# Side-chain preferences of an antibody Fv against CcdB

A loop methionine, flanked by a histidine and another methionine, lies at the heart of a largely hydrophobic site on the bacterial toxin CcdB.

Target sequence: MEQYCAYENTGSGKKVFPYLINLQHPVANVLKHILVAPVIEQNQLPDTQPPTKICPVITIAGQTYIVMTHMMAGLPQKELGKRVADLTADRAALRDAIAFLINGY

Starting Fv: VH: QVQLQQSGPRLVRPSQTLSLTCAISGDSINKFLVYWSWIRQSPSRGLEWLGRTYAPRPGGNDYAVSVKSRITVNPDTSRNQFTLQLNSVTPEDTALYYCARTDESEVFDAFDYWGQGTLVTVSS VL: QSALTQPASVSGSPGQSITISCTGTSSDVSKGRRVTWYQQHPDKAPKVLLYYNSKRPSGVSSRFSGSKSGNTASLTISGLQAEDQADYHCSSYADFFTLVFGGGTKLTVL

In silico complex, binder last:
Amino acid sequence: MEQYCAYENTGSGKKVFPYLINLQHPVANVLKHILVAPVIEQNQLPDTQPPTKICPVITIAGQTYIVMTHMMAGLPQKELGKRVADLTADRAALRDAIAFLINGY
Amino acid sequence: QVQLQQSGPRLVRPSQTLSLTCAISGDSINKFLVYWSWIRQSPSRGLEWLGRTYAPRPGGNDYAVSVKSRITVNPDTSRNQFTLQLNSVTPEDTALYYCARTDESEVFDAFDYWGQGTLVTVSS
Amino acid sequence: QSALTQPASVSGSPGQSITISCTGTSSDVSKGRRVTWYQQHPDKAPKVLLYYNSKRPSGVSSRFSGSKSGNTASLTISGLQAEDQADYHCSSYADFFTLVFGGGTKLTVL
């Protein structure tokens, strides 16, 4: 599992949250669980102006998604399906969202 | 079938801590995309969301501003339950207390399962 | 106070249609936000009637419909029946992390 890559959600909620972003640094690959954040299409959000500092906007296969960073969780590795995107270009935004959620800055 | 069973004292004296427990069957408290909330109801204020826990993320609690200084909601994954602690209660905290579930992946922000309710009276 | 305003009471006769409003207090709270409607009979927990403004859960009658225009969501009950006499509540996210309920509406079937 590669950090800052998107994978298919094979578990419950896949209709609304089709992909999971691996946020976990490979140093922790000995762990059975992987820290992930789900993504949702922008038109499925409760409002049209998400707090992009916390929930960055990304693109997967030409479609716009919102990273629901506040819903991150540790999941069993088996719940991730195929890799569908490399989001390394979004690393700074993803890292900053995590830092802001945890530290407030 | 999801069921939420509440327990806890029905009478609490002013300045004490109100403590309630919600036991979950047919679902898991540590479930991805699922939040577990406490809600209360009184004639004067109607339904009032108090707070929630999201057990998959440590520190995954959100609280209403009105009670944030006095409330704690704790998950207990080993017992598949979660608790409400509301400190320094006054008679204005007298209400019917519910626990409830939100599954963001199914019904978005709707509370689709509720506990049976516990009428808590705060009186000396 | 509630960020969602509902009328305190409404009434109607059997067979009529009635509408209950739920109005946000600012454009940030109400724009794009999803509204959930609950029905609550006496001594019972609330039951989801509509979610995401207008979606009905399995088992909810098509007599219940919802809409949203600007910062106001509306619940419409057509073909009013005696068992529709209940309290009706709306809810929404107040901000990204917190939820609020409207003040509630008592429906009386005359």

All structures, and the effect of every substitution, come from computational prediction rather than measurement. Numbering runs sequentially along each chain. Binder residues are marked VH or VL, and unmarked residues belong to CcdB. Each round modifies the reference, the best design so far.

## The VH loops around Phe17 and Met71

Round 1 puts proline in place of VH Leu33, tyrosine in place of VH Glu104 and glutamine in place of VL Leu99. The first two, in CDR-H1 and CDR-H3, touch Phe17 and the central Met71, with VH Leu33 also reaching Pro38; the third has no lasting contact. The predicted gain is large, and all three carry forward. Proline retains only Phe17, tyrosine keeps both partners, and VH Tyr35 now meets Met71. An aromatic ring plausibly suits this nonpolar patch better than a carboxylate, although no substitution is isolated.

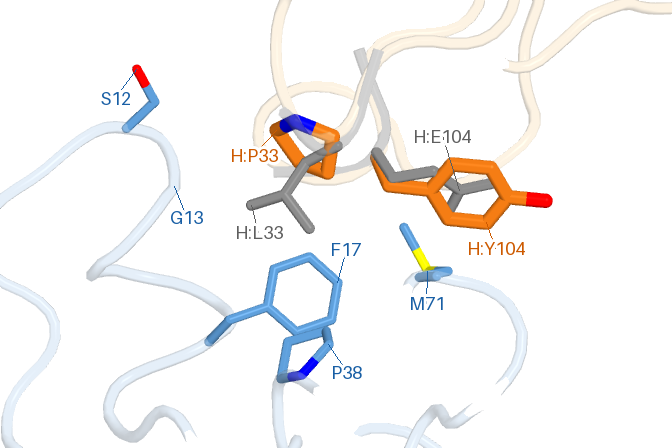
Proline in place of VH Leu33 and tyrosine in place of VH Glu104 near Phe17 and Met71, with old side chains gray, new ones orange and target residues blue. Here and below, any dashes link polar atoms that lie close in one sampled model; a bond that most other predictions lack is treated as absent in the text.

Round 2 tests tryptophan in place of VH Pro33, against Phe17, and lysine in place of VL Gly32, which grazes Asp47 and Thr48. The prediction is essentially unchanged, and the reference stays. Tryptophan hydrogen-bonds to the Ser12 backbone and adds Leu20, Pro38, Met71 and Leu75, but VH Phe32 loses Pro38 and VH Pro56 loses Ala73. These effects may cancel.

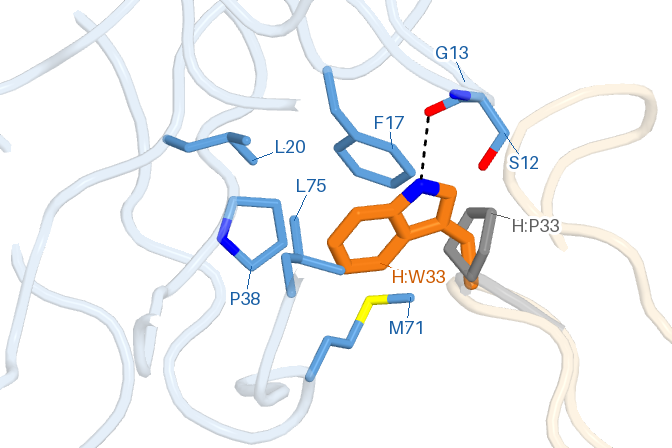
Tryptophan in place of VH Pro33, with Ser12, Phe17, Leu20 and Met71.

Round 3 combines leucine in place of VH Phe32, arginine in place of VH Ser105 and valine in place of VH Phe108. VH Phe32 covers Phe17, Pro38, Ala73 and Leu75, while the other two touch Gly13 and Ile40, respectively. The modelled interface deteriorates sharply, leaving no reliable placement. Removing two aromatic rings probably costs packing, and arginine may crowd Gly13.

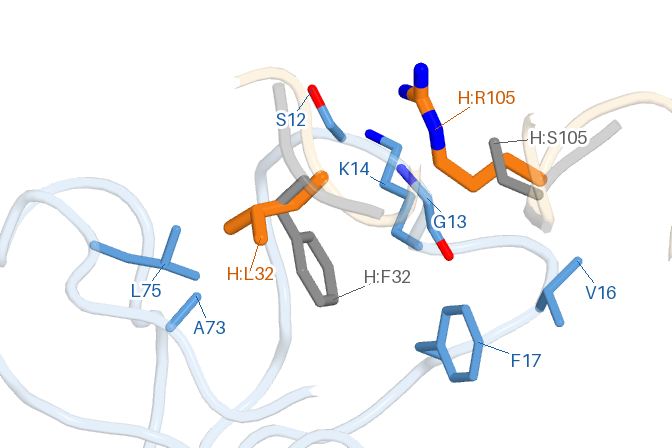
Leucine in place of VH Phe32 and arginine in place of VH Ser105, overlaid on the reference pose near Gly13, Phe17 and Leu75.

Round 4 introduces threonine in place of VH Ser105, beside Gly13, and tryptophan in place of VL Gly32, near Asp47 and Thr48. The predicted effect is neutral, and neither is kept. Threonine preserves the Gly13 contact and tryptophan finds no stable partner, so the extra bulk appears unused.

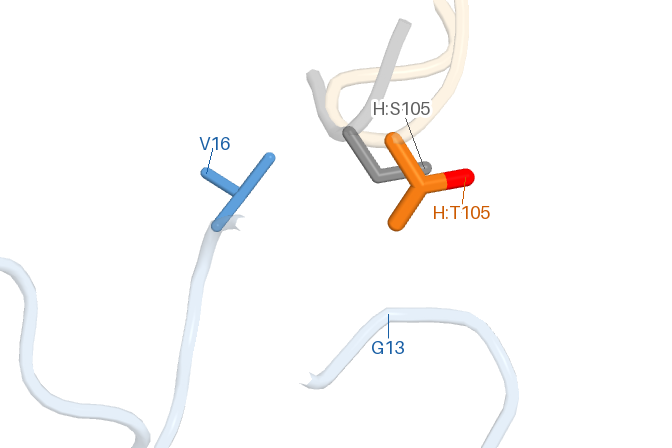
Threonine in place of VH Ser105, with Gly13 and Val16.

## CDR-L3 and CDR-H2 around His70

Round 5 pairs methionine in place of VH Ser105, on Gly13, with aspartate in place of VL Phe96, which rests against Pro51 and His70. A large predicted loss follows, and the binding mode becomes uncertain. A short, charged side chain is probably a poor substitute for a ring packed against proline, though methionine may contribute.

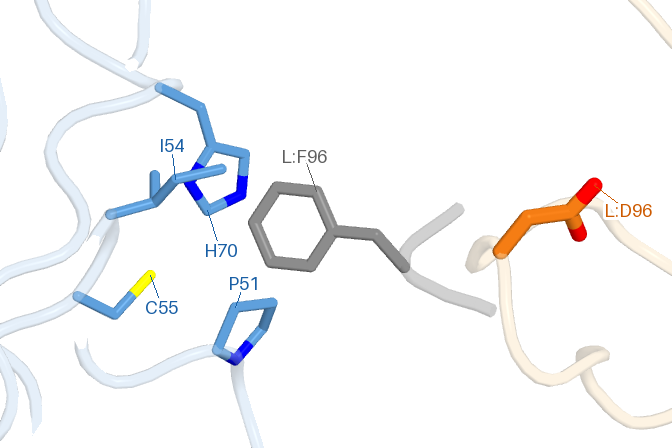
Aspartate in place of VL Phe96, overlaid on the reference pose near Pro51 and His70.

Round 6 has threonine in place of the same VL Phe96 and methionine in place of VH Phe108, which touches Ile40. The variant comes out behind in the prediction. Threonine keeps His70 but not Pro51, and methionine makes no lasting contact. A new backbone hydrogen bond between VH Pro56 and Gly74 apparently cannot repay the lost packing.

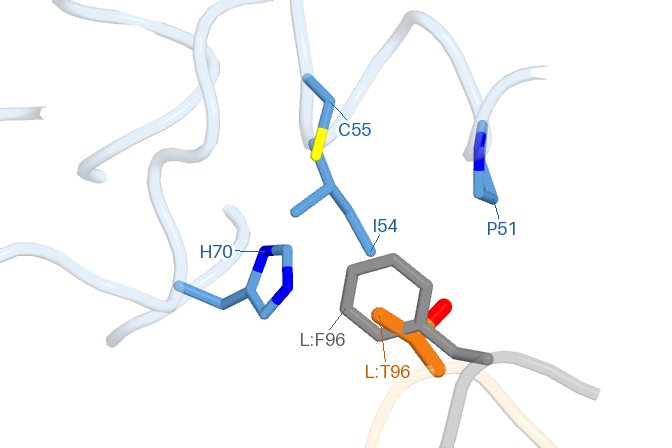
Threonine in place of VL Phe96, with Pro51 and His70.

Round 7 revisits tryptophan in place of VH Pro33, on Phe17, adding asparagine in place of VH Arg57 and tyrosine in place of the noncontacting VL Lys55. The arginine hydrogen-bonds to the His70 backbone and lies against Met72 and Leu101. The modelled interaction gets much weaker, with no dependable pose. Because round 2 tolerates the tryptophan, suspicion falls on asparagine, which may be too short to reach the arginine's partners.

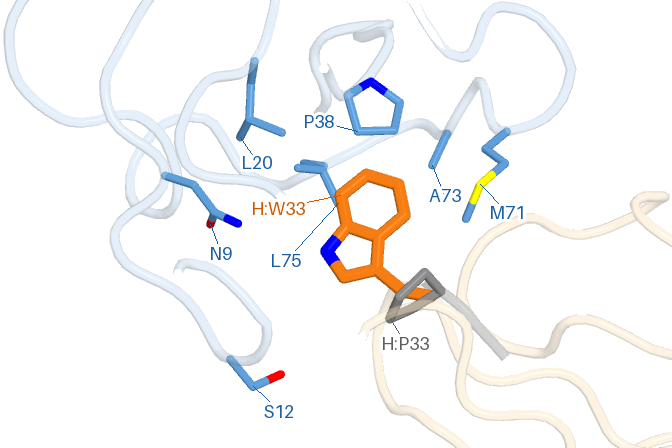
Tryptophan in place of VH Pro33, with Ser12, Pro38 and Met71.

Round 8 puts methionine in place of VH Pro56, which touches Ala73, and isoleucine in place of VH Thr102, a CDR-H3 residue without a steady partner. The modelled interface improves, and both enter the reference. Their own contacts are unchanged, but VH Tyr35 and VH Tyr54 gain hydrogen bonds to the backbone of His70 and Met72, respectively. The benefit may be indirect, through resettling of the loops.

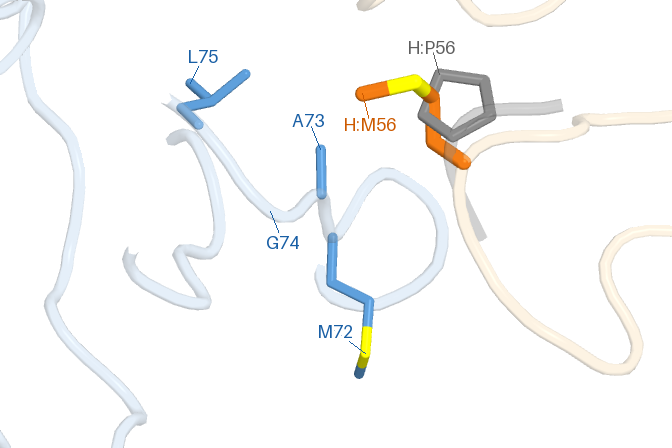
Methionine in place of VH Pro56, with Met72, Ala73 and Gly74.

## The Gln44 to Pro51 segment and the methionine loop

Round 9 tests glutamate in place of VL Arg34, which brushes Gln44, Leu45 and Thr48, and histidine in place of VL Phe96, now against Thr48, Pro50, Pro51 and Met68. The predicted effect is strongly negative, and the Fv cannot be placed with confidence. Histidine may be too polar for this surface, and reversing a charge near the loop bearing Asp47 could also hurt.

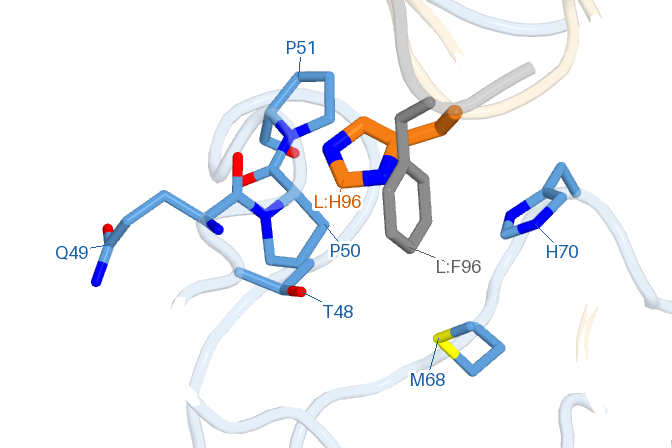
Histidine in place of VL Phe96, overlaid on the reference pose near Pro50, Pro51 and Met68.

Round 10 combines serine in place of VH Phe108, now touching Leu45, with tyrosine in place of VL Phe97, which meets Pro51, Ile54 and His70. The design comes out far behind in the prediction. Neither new residue holds a contact, and VH Tyr35 loses its hydrogen bond. Serine probably lacks the necessary bulk, while the tyrosine hydroxyl may fit poorly beside Ile54.

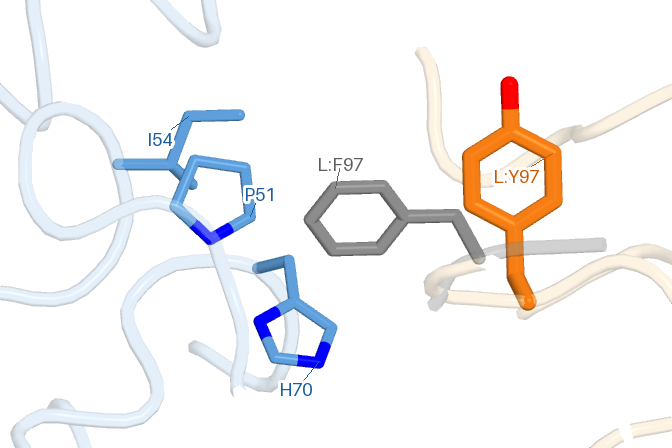
Tyrosine in place of VL Phe97, with Pro51, Ile54 and His70.

Round 11 introduces tryptophan in place of VH Tyr54 and isoleucine in place of VH Ser105. The tyrosine lies against Met71 and hydrogen-bonds to the backbone of Met71 and Met72, whereas the serine only skims Gly13 and Val16. The predicted loss is large, and no trustworthy pose emerges. Losing the tyrosine hydroxyl is a plausible cause, although either larger residue could crowd the interface.

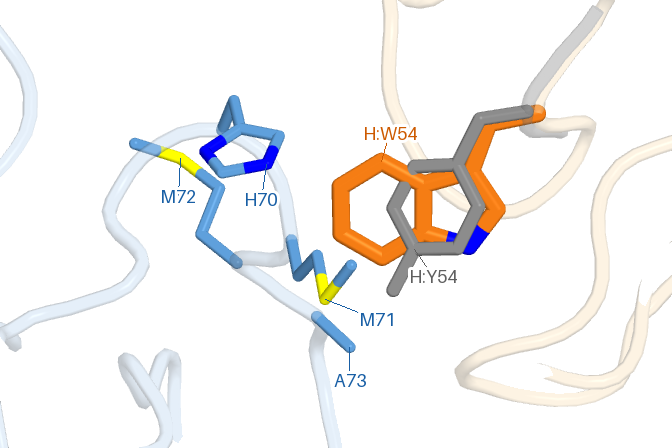
Tryptophan in place of VH Tyr54, overlaid on the reference pose near Met71 and Met72.

Round 12 has leucine in place of VH Tyr35, which touches Met71 and hydrogen-bonds to the His70 backbone, and methionine in place of VL Tyr93, which hydrogen-bonds to Thr48. The modelled interaction gets weaker. In a shifted pose, leucine scarcely reaches Met71 and the new methionine meets Leu45 and Pro46. Both hydrogen bonds disappear and both CDR-L3 phenylalanines lose some packing, which together may explain the decline.

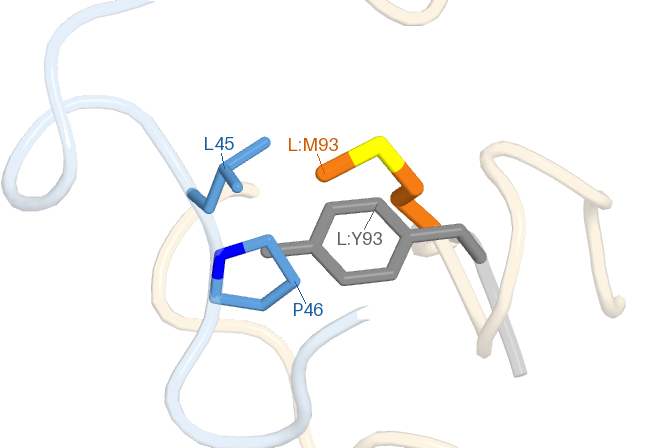
Methionine in place of VL Tyr93 near Leu45 and Pro46, with the reference overlaid on the new pose.

Round 13 puts leucine in place of both VH Arg57, the partner of His70, Met72 and Leu101, and VL Phe96, on the patch around Pro50. The modelled interface deteriorates severely, and its geometry is unresolved. Hydrophobicity alone seems insufficient, since leucine supplies neither a side-chain hydrogen bond nor a flat ring.

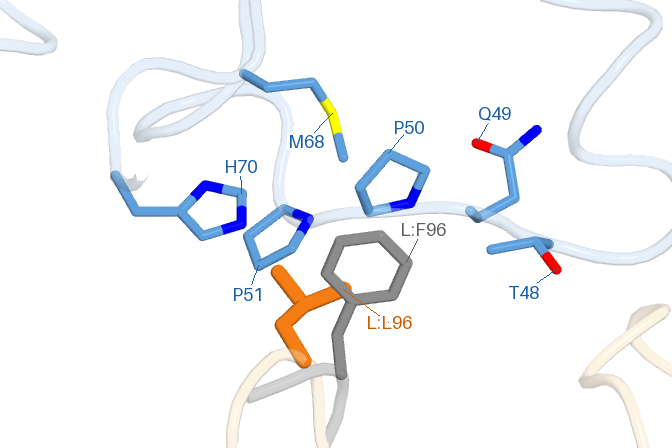
Leucine in place of VL Phe96, overlaid on the reference pose near Pro50, Pro51 and Met68.

Round 14 tries tyrosine in place of those same two residues, plus threonine in place of VL Gly32, whose backbone now hydrogen-bonds to Thr48. The result is a large predicted loss, without a credible pose. Tyrosine may fail to mimic arginine at one position and bury a hydroxyl at the other, while replacing glycine could strain CDR-L1.

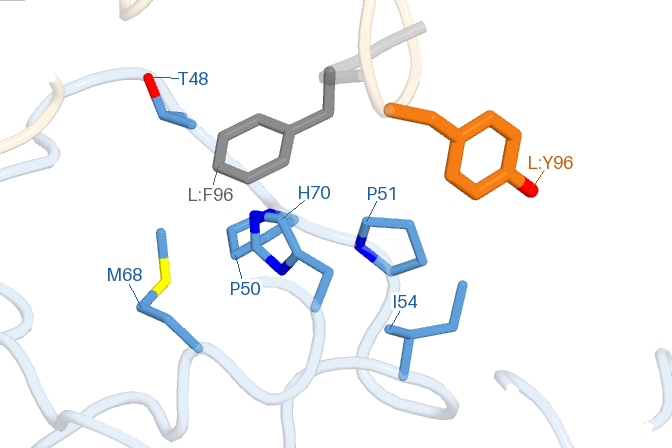
Tyrosine in place of VL Phe96, overlaid on the reference pose near Thr48, Pro51 and His70.

## CDR-H3 and VL around Leu45

Round 15 pairs leucine in place of VH Ala110, which has no steady contact, with arginine in place of VL Tyr93, the hydrogen-bond partner of Thr48. The variant comes out ahead in the prediction and becomes the reference. Leucine has no steady contact either, and arginine only grazes Leu45 and Thr48, so their own contacts do not explain the gain. VH Phe108, however, adds Val16, Phe17 and Ile40, which may outweigh the hydrogen bonds lost from VL Tyr93 and VH Tyr35.

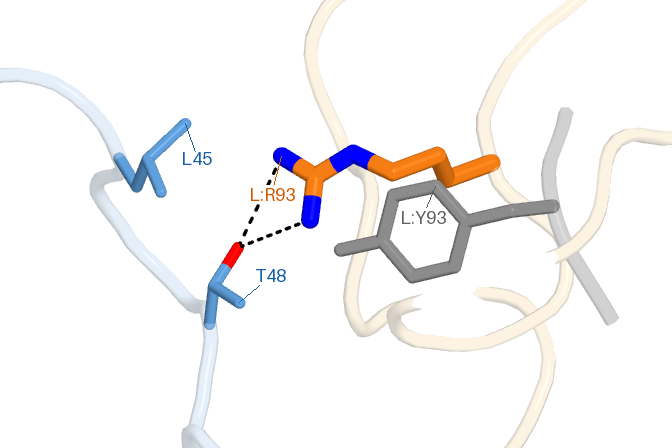
Arginine in place of VL Tyr93, with Leu45 and Thr48.

Round 16 tests tyrosine in place of VH Phe108, nestled among Val16, Phe17, Ile40, Leu45 and Met68, and histidine in place of VL Arg34, which touches Pro46 and hydrogen-bonds to the Gln44 backbone. The predicted effect is negative. Tyrosine gives up Val16 and Phe17, and histidine keeps only Pro46. The nonpolar pocket probably disfavors a hydroxyl, and histidine may lack arginine's reach.

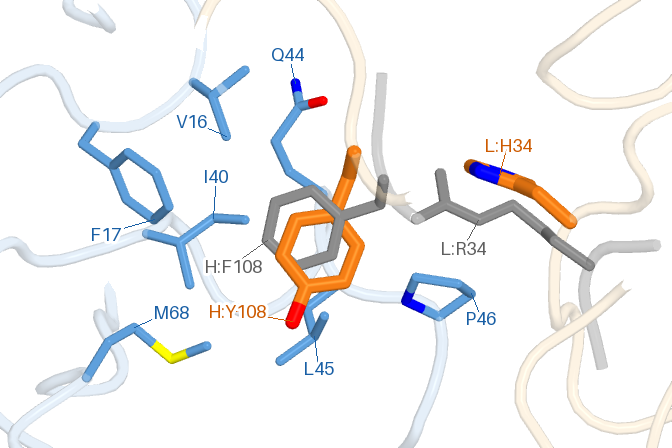
Tyrosine in place of VH Phe108 and histidine in place of VL Arg34, with Val16, Ile40, Gln44 and Pro46.

## The whole interface

The best design is that of round 15, far ahead of the start in the prediction and confidently modelled. It carries the substitutions of rounds 1, 8 and 15.

Final Fv: VH: QVQLQQSGPRLVRPSQTLSLTCAISGDSINKFPVYWSWIRQSPSRGLEWLGRTYAMRPGGNDYAVSVKSRITVNPDTSRNQFTLQLNSVTPEDTALYYCARIDYSEVFDLFDYWGQGTLVTVSS VL: QSALTQPASVSGSPGQSITISCTGTSSDVSKGRRVTWYQQHPDKAPKVLLYYNSKRPSGVSSRFSGSKSGNTASLTISGLQAEDQADYHCSSRADFFTQVFGGGTKLTVL

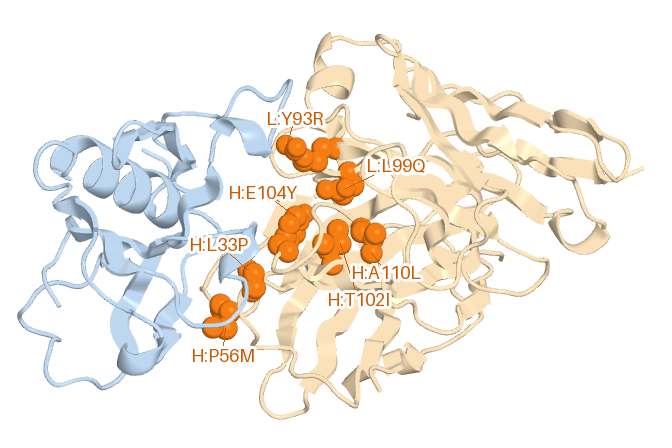
The final complex, with CcdB pale blue, the Fv pale orange and side chains that differ from the start as orange spheres.

The predictions favor aromatic packing on CcdB's nonpolar patches: VH Phe32 on Pro38 and Leu75, VH Tyr104 on Phe17 and Met71, VH Phe108 between Val16 and Met68, and VL Phe96 and VL Phe97 around Pro51 and His70. They also favor side chains able to hydrogen-bond to the target's backbone: VH Tyr54 at Met71 and Met72, VH Arg57 at His70, and VL Arg34 at Gln44.

Every variant that replaces VH Arg57, VH Phe108 or VL Phe96 falls behind, although always with other substitutions present. On this evidence, the predictions favor keeping that arginine, avoiding smaller, charged or hydroxyl-bearing replacements for the contacting phenylalanines, and varying nearby loop positions that may help these residues settle against the target.